Student: The target is an addiction module antidote protein of the HigA family.

Target sequence: MVMFKPPHPGSLIAEYLEDNDISMRSLAKQLGVSAASLSKVSGGKASVSPEMALRLEAGLGISARLWLSMQAACDLHKARENTDVSGVPLHPGLVTSQGSDGTA

Starting binder: SKSAPEQFIETIEDYEAYRVSAGERLAEVVRAGLRGGEAPKKAARNGIRDFRRTLKTLSEFVAYKAQEAAAEL

Computed backbone of the complex, before any changes:
């Protein structure tokens, strides 16, 4: 059953530029990053780093936590398509905290 | 680490904070435009339409997190 896949956070940057009639260069200057760096993130070619997330929070008003959550969801979704964990057993014999076992 | 239902709640909180703040900024632009002539009114209407588009990616992400949370229950 497939309902949704996570949008790339770059789509939000691209929407912001289009909806506000702002150039990539103008936004990059406002954020204090190179236009090339921002362009790669906007196009989905590079990840939103924690530092970039903080700059986007300051400049656009969207929390760094939300940026990083979107990036992590995309990374994990892609990793699940390309990673076989069927051979990875649960670690035996240790007291685990609060029921968390590290499953995705 | 946080469960998917807990992560969903955090996602909603972040989304709502942004939506409220962005809505307040847009309302200010619209009020200023309405004091002007027809051209500022047109710009204000376009801003409302474009603001709705800007929320599309965030709305999609909220839907994704809701799906993730439901699957964990």
């Amino acid at each position: 059953m497939v309902m949704f896949k996570p949008p790339h956070p770059g789509s939000l940057i691209a929407e912001y530029l289009e909806d506000n009639d702002i150039s990539m260069r103008s936004l990059a200057k406002q954020l204090g990053v190179s236009a090339a760096s921002l362009s790669k993130v906007s196009g989905g070619k590079a990840s939103v780093s924690p530092e970039m997330a903080l700059r986007l929070e300051a400049g656009l008003g969207i929390s760094a936590r939300l940026w990083l959550s979107m990036q992590a969801a995309c990374d994990l979704h892609k990793a699940r398509e390309n990673t076989d964990v069927s051979g990875v057993p649960l670690h035996p014999g240790l007291v685990t905290s609060q029921g968390s076992d590290g499953t995705a | 680490s946080k469960s998917a239902p807990e992560q969903f709640i955090e996602t909603i909180e972040d989304y709502e904070a942004y939506r409220v703040s962005a809505g307040e900024r847009l309302a200010e632009v619209v009020r200023a435009g309405l004091r002007g002539g027809e051209a500022p009114k047109k710009a204000a209407r376009n801003g409302i339409r474009d603001f709705r588009r800007t929320l599309k990616t965030l709305s999609e992400f909220v839907a994704y997190k809701a799906q993730e949370a439901a699957a964990e229950l």

Tutor: All the structures and binding effects we discuss come from predictions rather than measurements.

Student: Is the binder predicted to be weaker or stronger on changing its glutamine 67 to methionine?

Tutor: Weaker, so the starting design remains our reference, the best so far. Gln67, on the binder's second helix, rests against target Phe4 and hydrogen-bonds to its backbone. Methionine cannot donate that bond, which may matter here, but the mutant has no reliable bound structure to check.

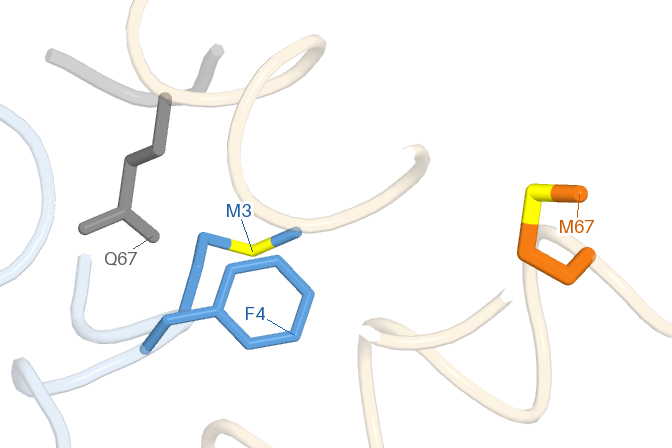
Glutamine 67 to methionine, overlaid on the reference pose near target Met3 and Phe4, with the old side chain gray, the new orange and target residues blue. The close-ups each come from a single predicted structure, whose polar contacts are dashed; the description keeps to bonds found in a majority of the models.

Student: How is the computed favourability of binding affected by tyrosine 15 to phenylalanine, lysine 56 to arginine and glutamate 60 to glutamine?

Tutor: It rises sharply, and this mutant becomes the reference. Gln60 sits against target Pro7, which glutamate only grazed. Position 15 still brushes target Leu66, while position 56 loses its faint contact with target Glu15. Elsewhere, binder Arg49 gains a salt bridge and a backbone hydrogen bond with target Asp19, though binder Thr57 and Leu58 give up some contact. No single substitution can take the credit.

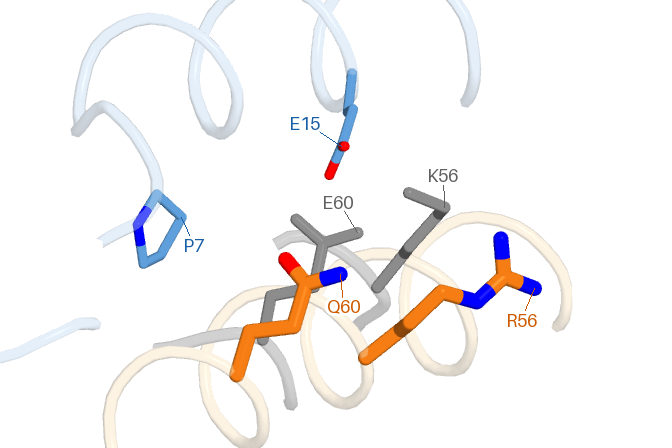
Glutamate 60 to glutamine and lysine 56 to arginine, with target Pro7 and Glu15.

Student: True or false: a mutant with arginine 53 to lysine, threonine 54 to tryptophan and tyrosine 64 to tryptophan should bind about as well as the reference.

Tutor: False; predicted binding is far worse. Lys53 loses arginine's salt bridges to target Glu18 and Asp19, and binder Arg49 loses its bridge too. Trp54 reaches target Leu12, Tyr16, Leu60 and Ile62, while Trp64 loses target Ala73. The added hydrophobic contact may not repay the lost charge pairing.

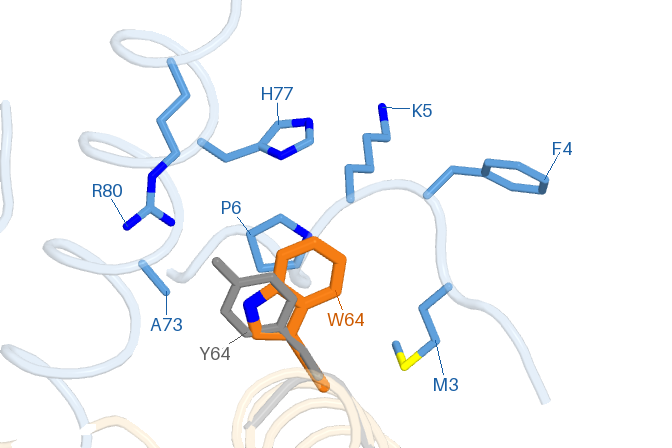
Tyrosine 64 to tryptophan, with target Phe4, Lys5, Pro6 and Ala73.

Student: Weaker or stronger with aspartate 50 to asparagine?

Tutor: Stronger in the prediction, making this the new reference. Asp50, on the second helix, puts a negative charge beside target Asp19. Asparagine keeps the packing against target Tyr16 and Asp19 and adds a hydrogen bond to the latter, probably turning repulsion into attraction with little change in shape.

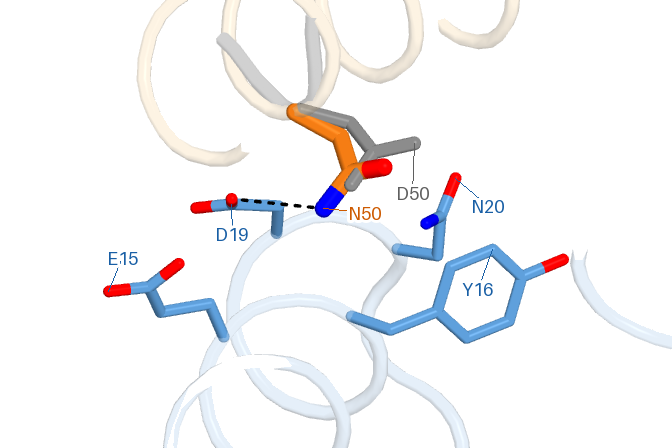
Aspartate 50 to asparagine, with target Tyr16, Asp19 and Asn20.

Student: What happens to the favourability of binding with arginine 53 to asparagine, threonine 57 to tyrosine and leucine 58 to tyrosine?

Tutor: It is predicted to fall steeply. Asn53 hydrogen-bonds to target Glu15 and Asp19 but cannot form arginine's salt bridges. Tyr57 covers more surface yet loses threonine's hydrogen bond to target Glu15, and Tyr58 keeps target Leu66 but loses Leu12. Lost charge and excess bulk could both contribute.

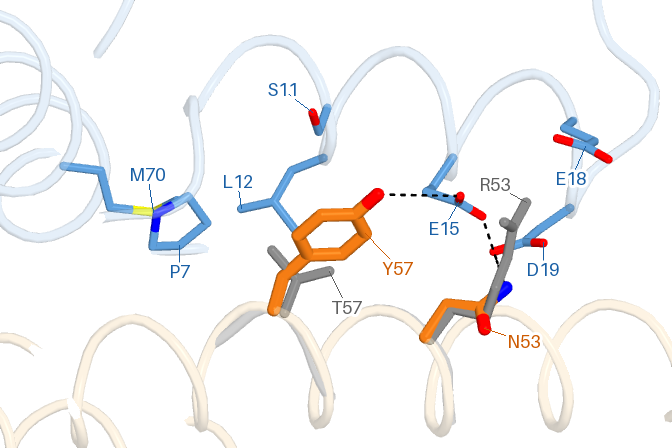
Threonine 57 to tyrosine and arginine 53 to asparagine, with target Leu12, Glu15, Glu18 and Asp19.

Student: Suppose I claim that arginine 49 to tyrosine leaves binding about the same.

Tutor: False; the mutant is expected to bind worse. Arg49 holds target Asp19 through a salt bridge and a hydrogen bond to its backbone, whereas tyrosine only skims it. A neutral ring seems a poor partner for this acidic spot.

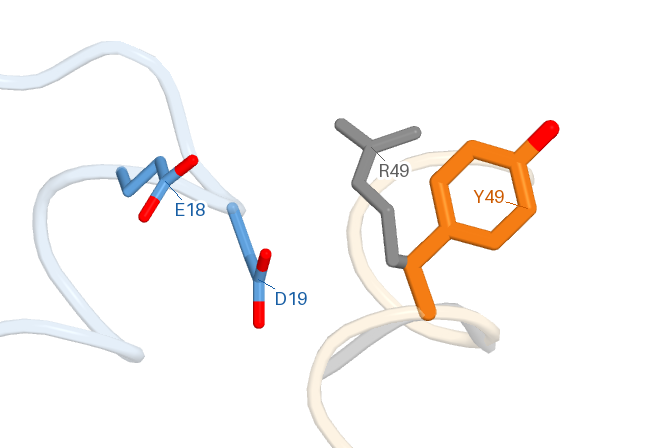
Arginine 49 to tyrosine, with target Glu18 and Asp19.

Student: Does glutamine 67 to leucine weaken or strengthen the binder?

Tutor: Neither, by prediction, so the reference stays. Gln67 leans on target Phe4, while leucine finds no lasting partner. That contact appears dispensable here.

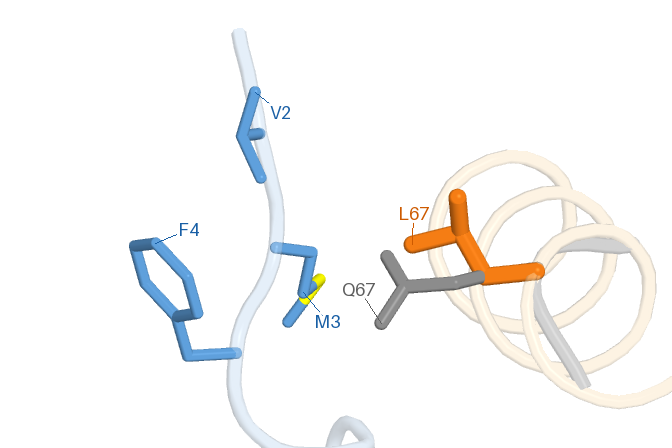
Glutamine 67 to leucine, with target Val2, Met3 and Phe4.

Student: How does threonine 54 to serine affect the thermodynamics of binding?

Tutor: Computed binding becomes far less favourable. Thr54 lightly touches target Leu12, Glu15 and Ile62; serine, lacking its methyl group, no longer reaches Ile62. The methyl may fill a small hydrophobic gap, but such faint contacts do not explain the size of the loss.

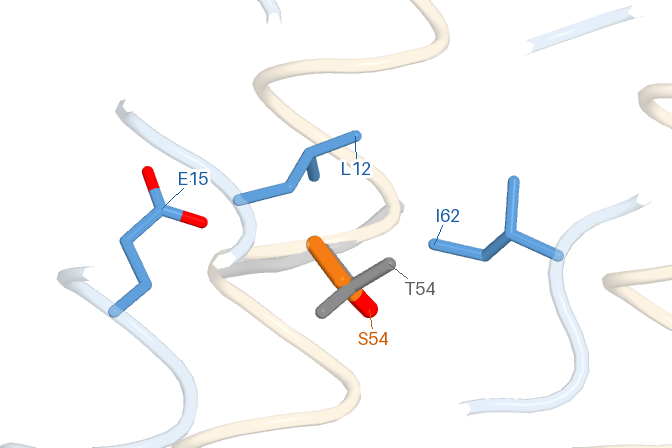
Threonine 54 to serine, with target Leu12, Glu15 and Ile62.

Student: True or false: combining arginine 53 to isoleucine, arginine 56 to leucine and tyrosine 64 to glutamate roughly matches the reference.

Tutor: False; predicted binding is much weaker, and the mutant cannot be placed with confidence. In the reference, Arg53 pairs with target Glu18 and Asp19, Tyr64 lies against target Phe4, Pro6 and Ala73, and Arg56 has no consistent partner. Losing the charge at 53 or the ring at 64 is a plausible cause.

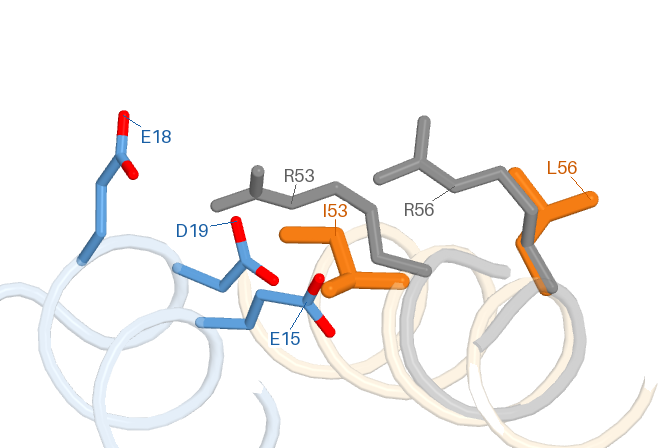
Arginine 53 to isoleucine and arginine 56 to leucine, overlaid on the reference pose near target Glu15, Glu18 and Asp19.

Student: Is the binder weaker or stronger with leucine 58 to serine?

Tutor: Far weaker, the prediction says. Leu58 nestles against target Leu12 and Leu66. Small, polar serine would presumably leave that oily patch poorly covered, although the mutant's bound arrangement is uncertain.

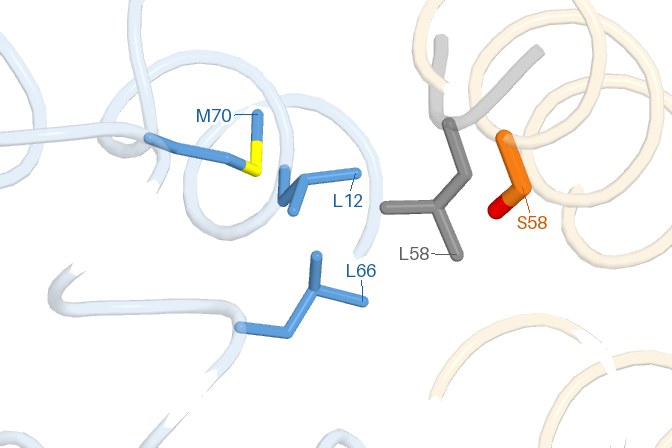
Leucine 58 to serine, overlaid on the reference pose near target Leu12, Leu66 and Met70.

Student: How does favourability respond to glutamate 28 to lysine, asparagine 50 to serine and glutamine 60 to glutamate?

Tutor: It is essentially unaffected in the predictions, and we keep the reference. Position 28 stays out of contact. Ser50 hydrogen-bonds to target Asn20 instead of Asp19, and Glu60 touches target Met3 as well as Pro7. Binder Asn46 gains a hydrogen bond to target Asp21, while binder Gln67 leaves target Phe4. These shifts may balance out.

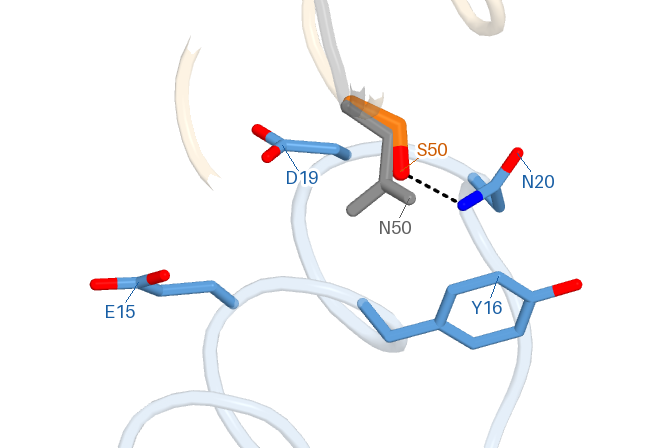
Asparagine 50 to serine, with target Tyr16, Asp19 and Asn20.

Student: My claim is that glutamine 67 to methionine, made in the current reference, leaves binding about equal. True or false?

Tutor: True, as modelled. Methionine rests on target Phe4 as glutamine does, though binder Tyr64 loses target Ala73. The same substitution hurt the starting design, perhaps because Gln67 there made a hydrogen bond to the target backbone that this reference lacks.

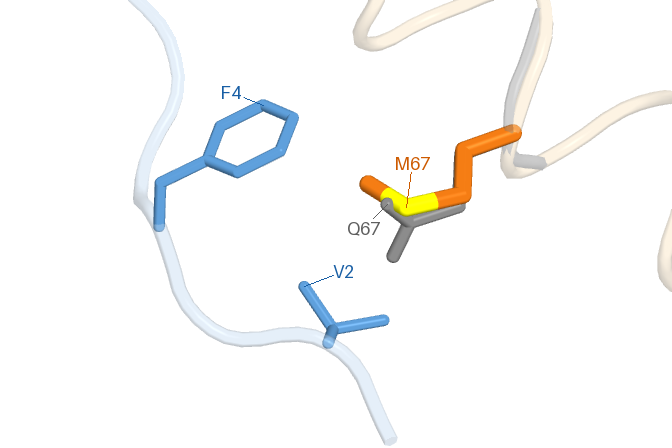
Glutamine 67 to methionine, with target Val2 and Phe4.

Student: Weaker or stronger with arginine 56 to lysine?

Tutor: Neither; expected binding is about the same. Neither side chain holds a steady contact with the target, which suggests that arginine here is not needed to sustain the earlier gain.

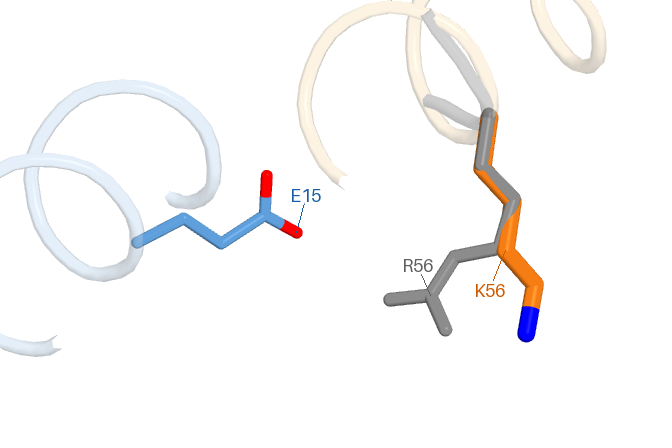
Arginine 56 to lysine, with target Glu15.

Student: What does glutamate 13 to aspartate do to the favourability of binding?

Tutor: The prediction hardly moves. Glu13, on the first helix, forms a salt bridge with target Arg65, which the shorter aspartate scarcely reaches. Binder Glu10 and Asp14 also pair with that arginine and may cover the loss.

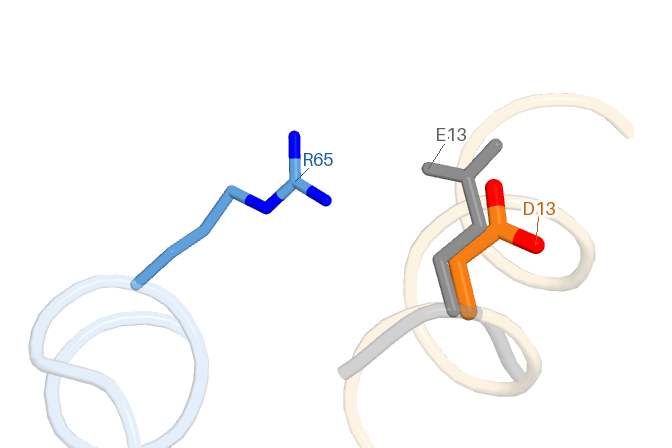
Glutamate 13 to aspartate, with target Arg65.

Student: True or false: glutamate 13 to phenylalanine, aspartate 14 to glutamine and tyrosine 64 to asparagine together leave binding about level.

Tutor: False; it is predicted to be far worse. Positions 13 and 14 lose their salt bridges to target Arg65, although Gln14 still lies against it. Asn64 hydrogen-bonds to the backbone of target Phe4 but gives up Pro6 and Ala73. Binder Thr57 also loses its hydrogen bond to target Glu15, among other shifts, so the damage may be distributed.

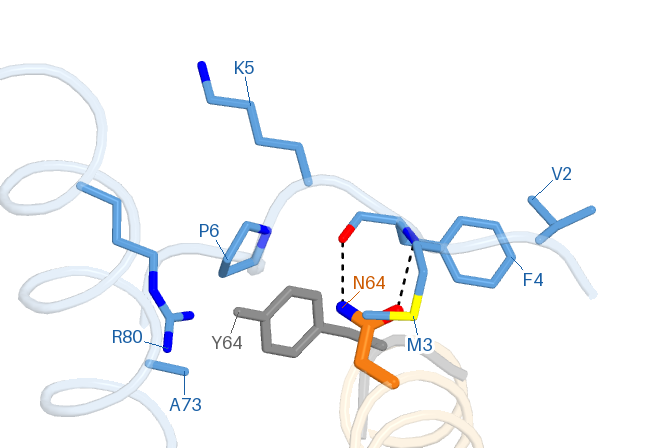
Tyrosine 64 to asparagine, with target Met3, Phe4, Pro6 and Ala73.

Student: Weaker or stronger with phenylalanine 15 to tyrosine, glutamine 60 to arginine and alanine 63 to valine?

Tutor: Neither, as computed, so none is carried forward. Position 15 still grazes target Leu66, and Arg60 keeps target Pro7. Binder positions 60, 63, 64 and 67 now engage target Met3, while contacts with target Phe4 and Ala73 fall away. It looks like an even trade.

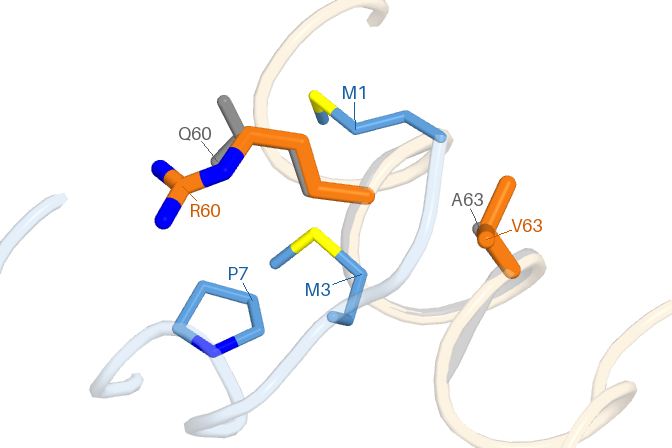
Glutamine 60 to arginine and alanine 63 to valine, with target Met1, Met3 and Pro7.

Student: How is favourability affected by arginine 49 to glutamate, phenylalanine 61 to arginine and glutamate 68 to glycine?

Tutor: It drops greatly in the prediction, with no dependable structure for the complex. Glu49 would face target Asp19 with a like charge. Arg61 would bring charge where phenylalanine fits among target Pro7, Leu66, Ser69, Met70 and Ala73. Glu68 only brushes target Arg80, but glycine could loosen the helix. Any of these might contribute.

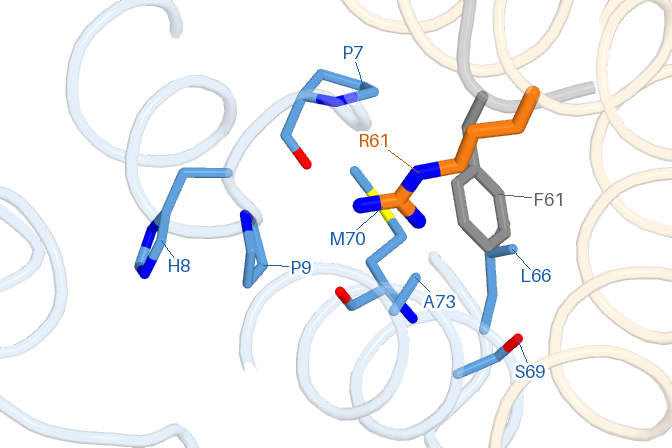
Phenylalanine 61 to arginine, overlaid on the reference pose near target Pro7, Leu66, Met70 and Ala73.

Student: True or false: the mutant with glutamate 10 to aspartate, phenylalanine 61 to arginine and tyrosine 64 to phenylalanine binds about like the reference.

Tutor: False; expected binding is far worse, and its placement is unreliable. Shortening Glu10 could strain its salt bridge to target Arg65, while Phe64 retains a ring for target Phe4. Arg61 in a largely nonpolar site is again a suspect, but neither mutant isolates it.

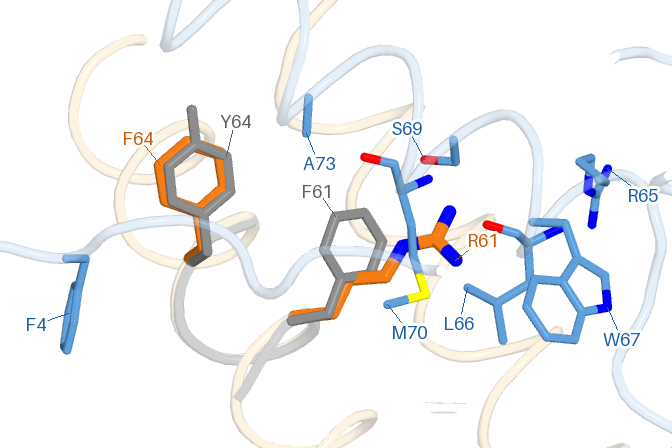
Phenylalanine 61 to arginine and tyrosine 64 to phenylalanine, overlaid on the reference pose near target Phe4, Leu66, Met70 and Ala73.

Student: Is the binder weaker or stronger with tyrosine 18 to histidine?

Tutor: Weaker, by prediction. On the first helix, histidine keeps tyrosine's contact with target Ile62 and adds a hydrogen bond to the backbone of target Gly61. Binder Asn50 gains one to the backbone of target Glu15. The contacts therefore do not explain the loss.

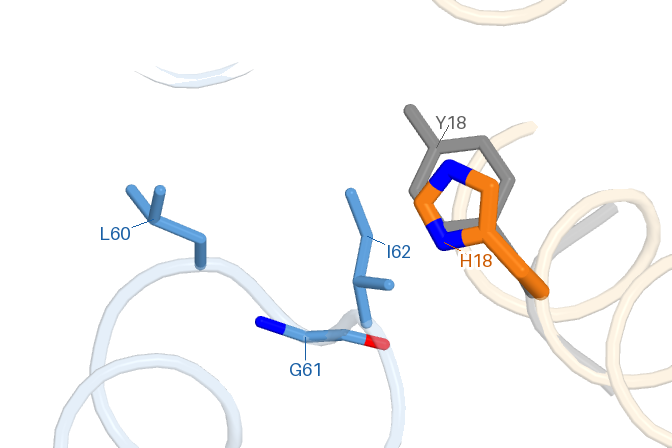
Tyrosine 18 to histidine, with target Leu60, Gly61 and Ile62.

Student: Which design comes out best overall?

Tutor: The one carrying tyrosine 15 to phenylalanine, aspartate 50 to asparagine, lysine 56 to arginine and glutamate 60 to glutamine. It is predicted to bind far better than the start, with a confidently modelled interface.

Final binder: SKSAPEQFIETIEDFEAYRVSAGERLAEVVRAGLRGGEAPKKAARNGIRNFRRTLRTLSQFVAYKAQEAAAEL

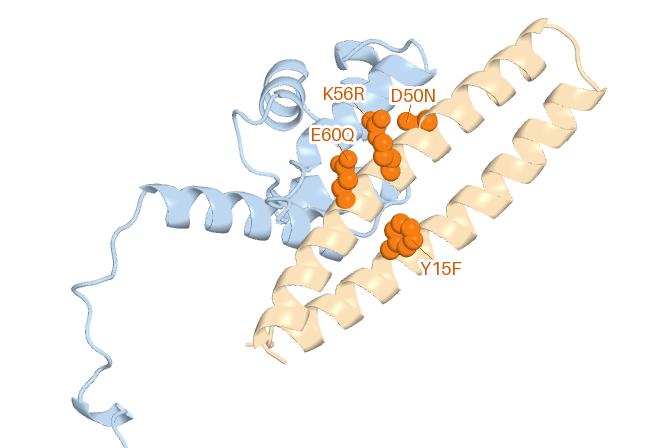
The final complex, with the target pale blue, the binder pale orange and side chains that differ from the start as orange spheres.

Student: So what does this target want from a binder?

Tutor: The predictions favour a nonpolar centre flanked by complementary charges. In the centre, they favour binder Leu58 against target Leu12 and Leu66, threonine over serine at 54, and tyrosine over histidine at 18. Binder Thr57, Phe61 and Tyr64 also appear to carry the interface, though that evidence comes from combined substitutions.

Facing target Glu18 and Asp19, they favour arginine at binder position 49, probably at 53 too, and a neutral hydrogen-bonding side chain at 50. Facing target Arg65, they support keeping the acidic cluster at binder positions 10, 13 and 14. Binder positions 15, 56, 60 and 67 look more tolerant in the final design.

They argue against negative charge beside target Asp19, serine at binder position 54 or 58, and probably arginine at 61.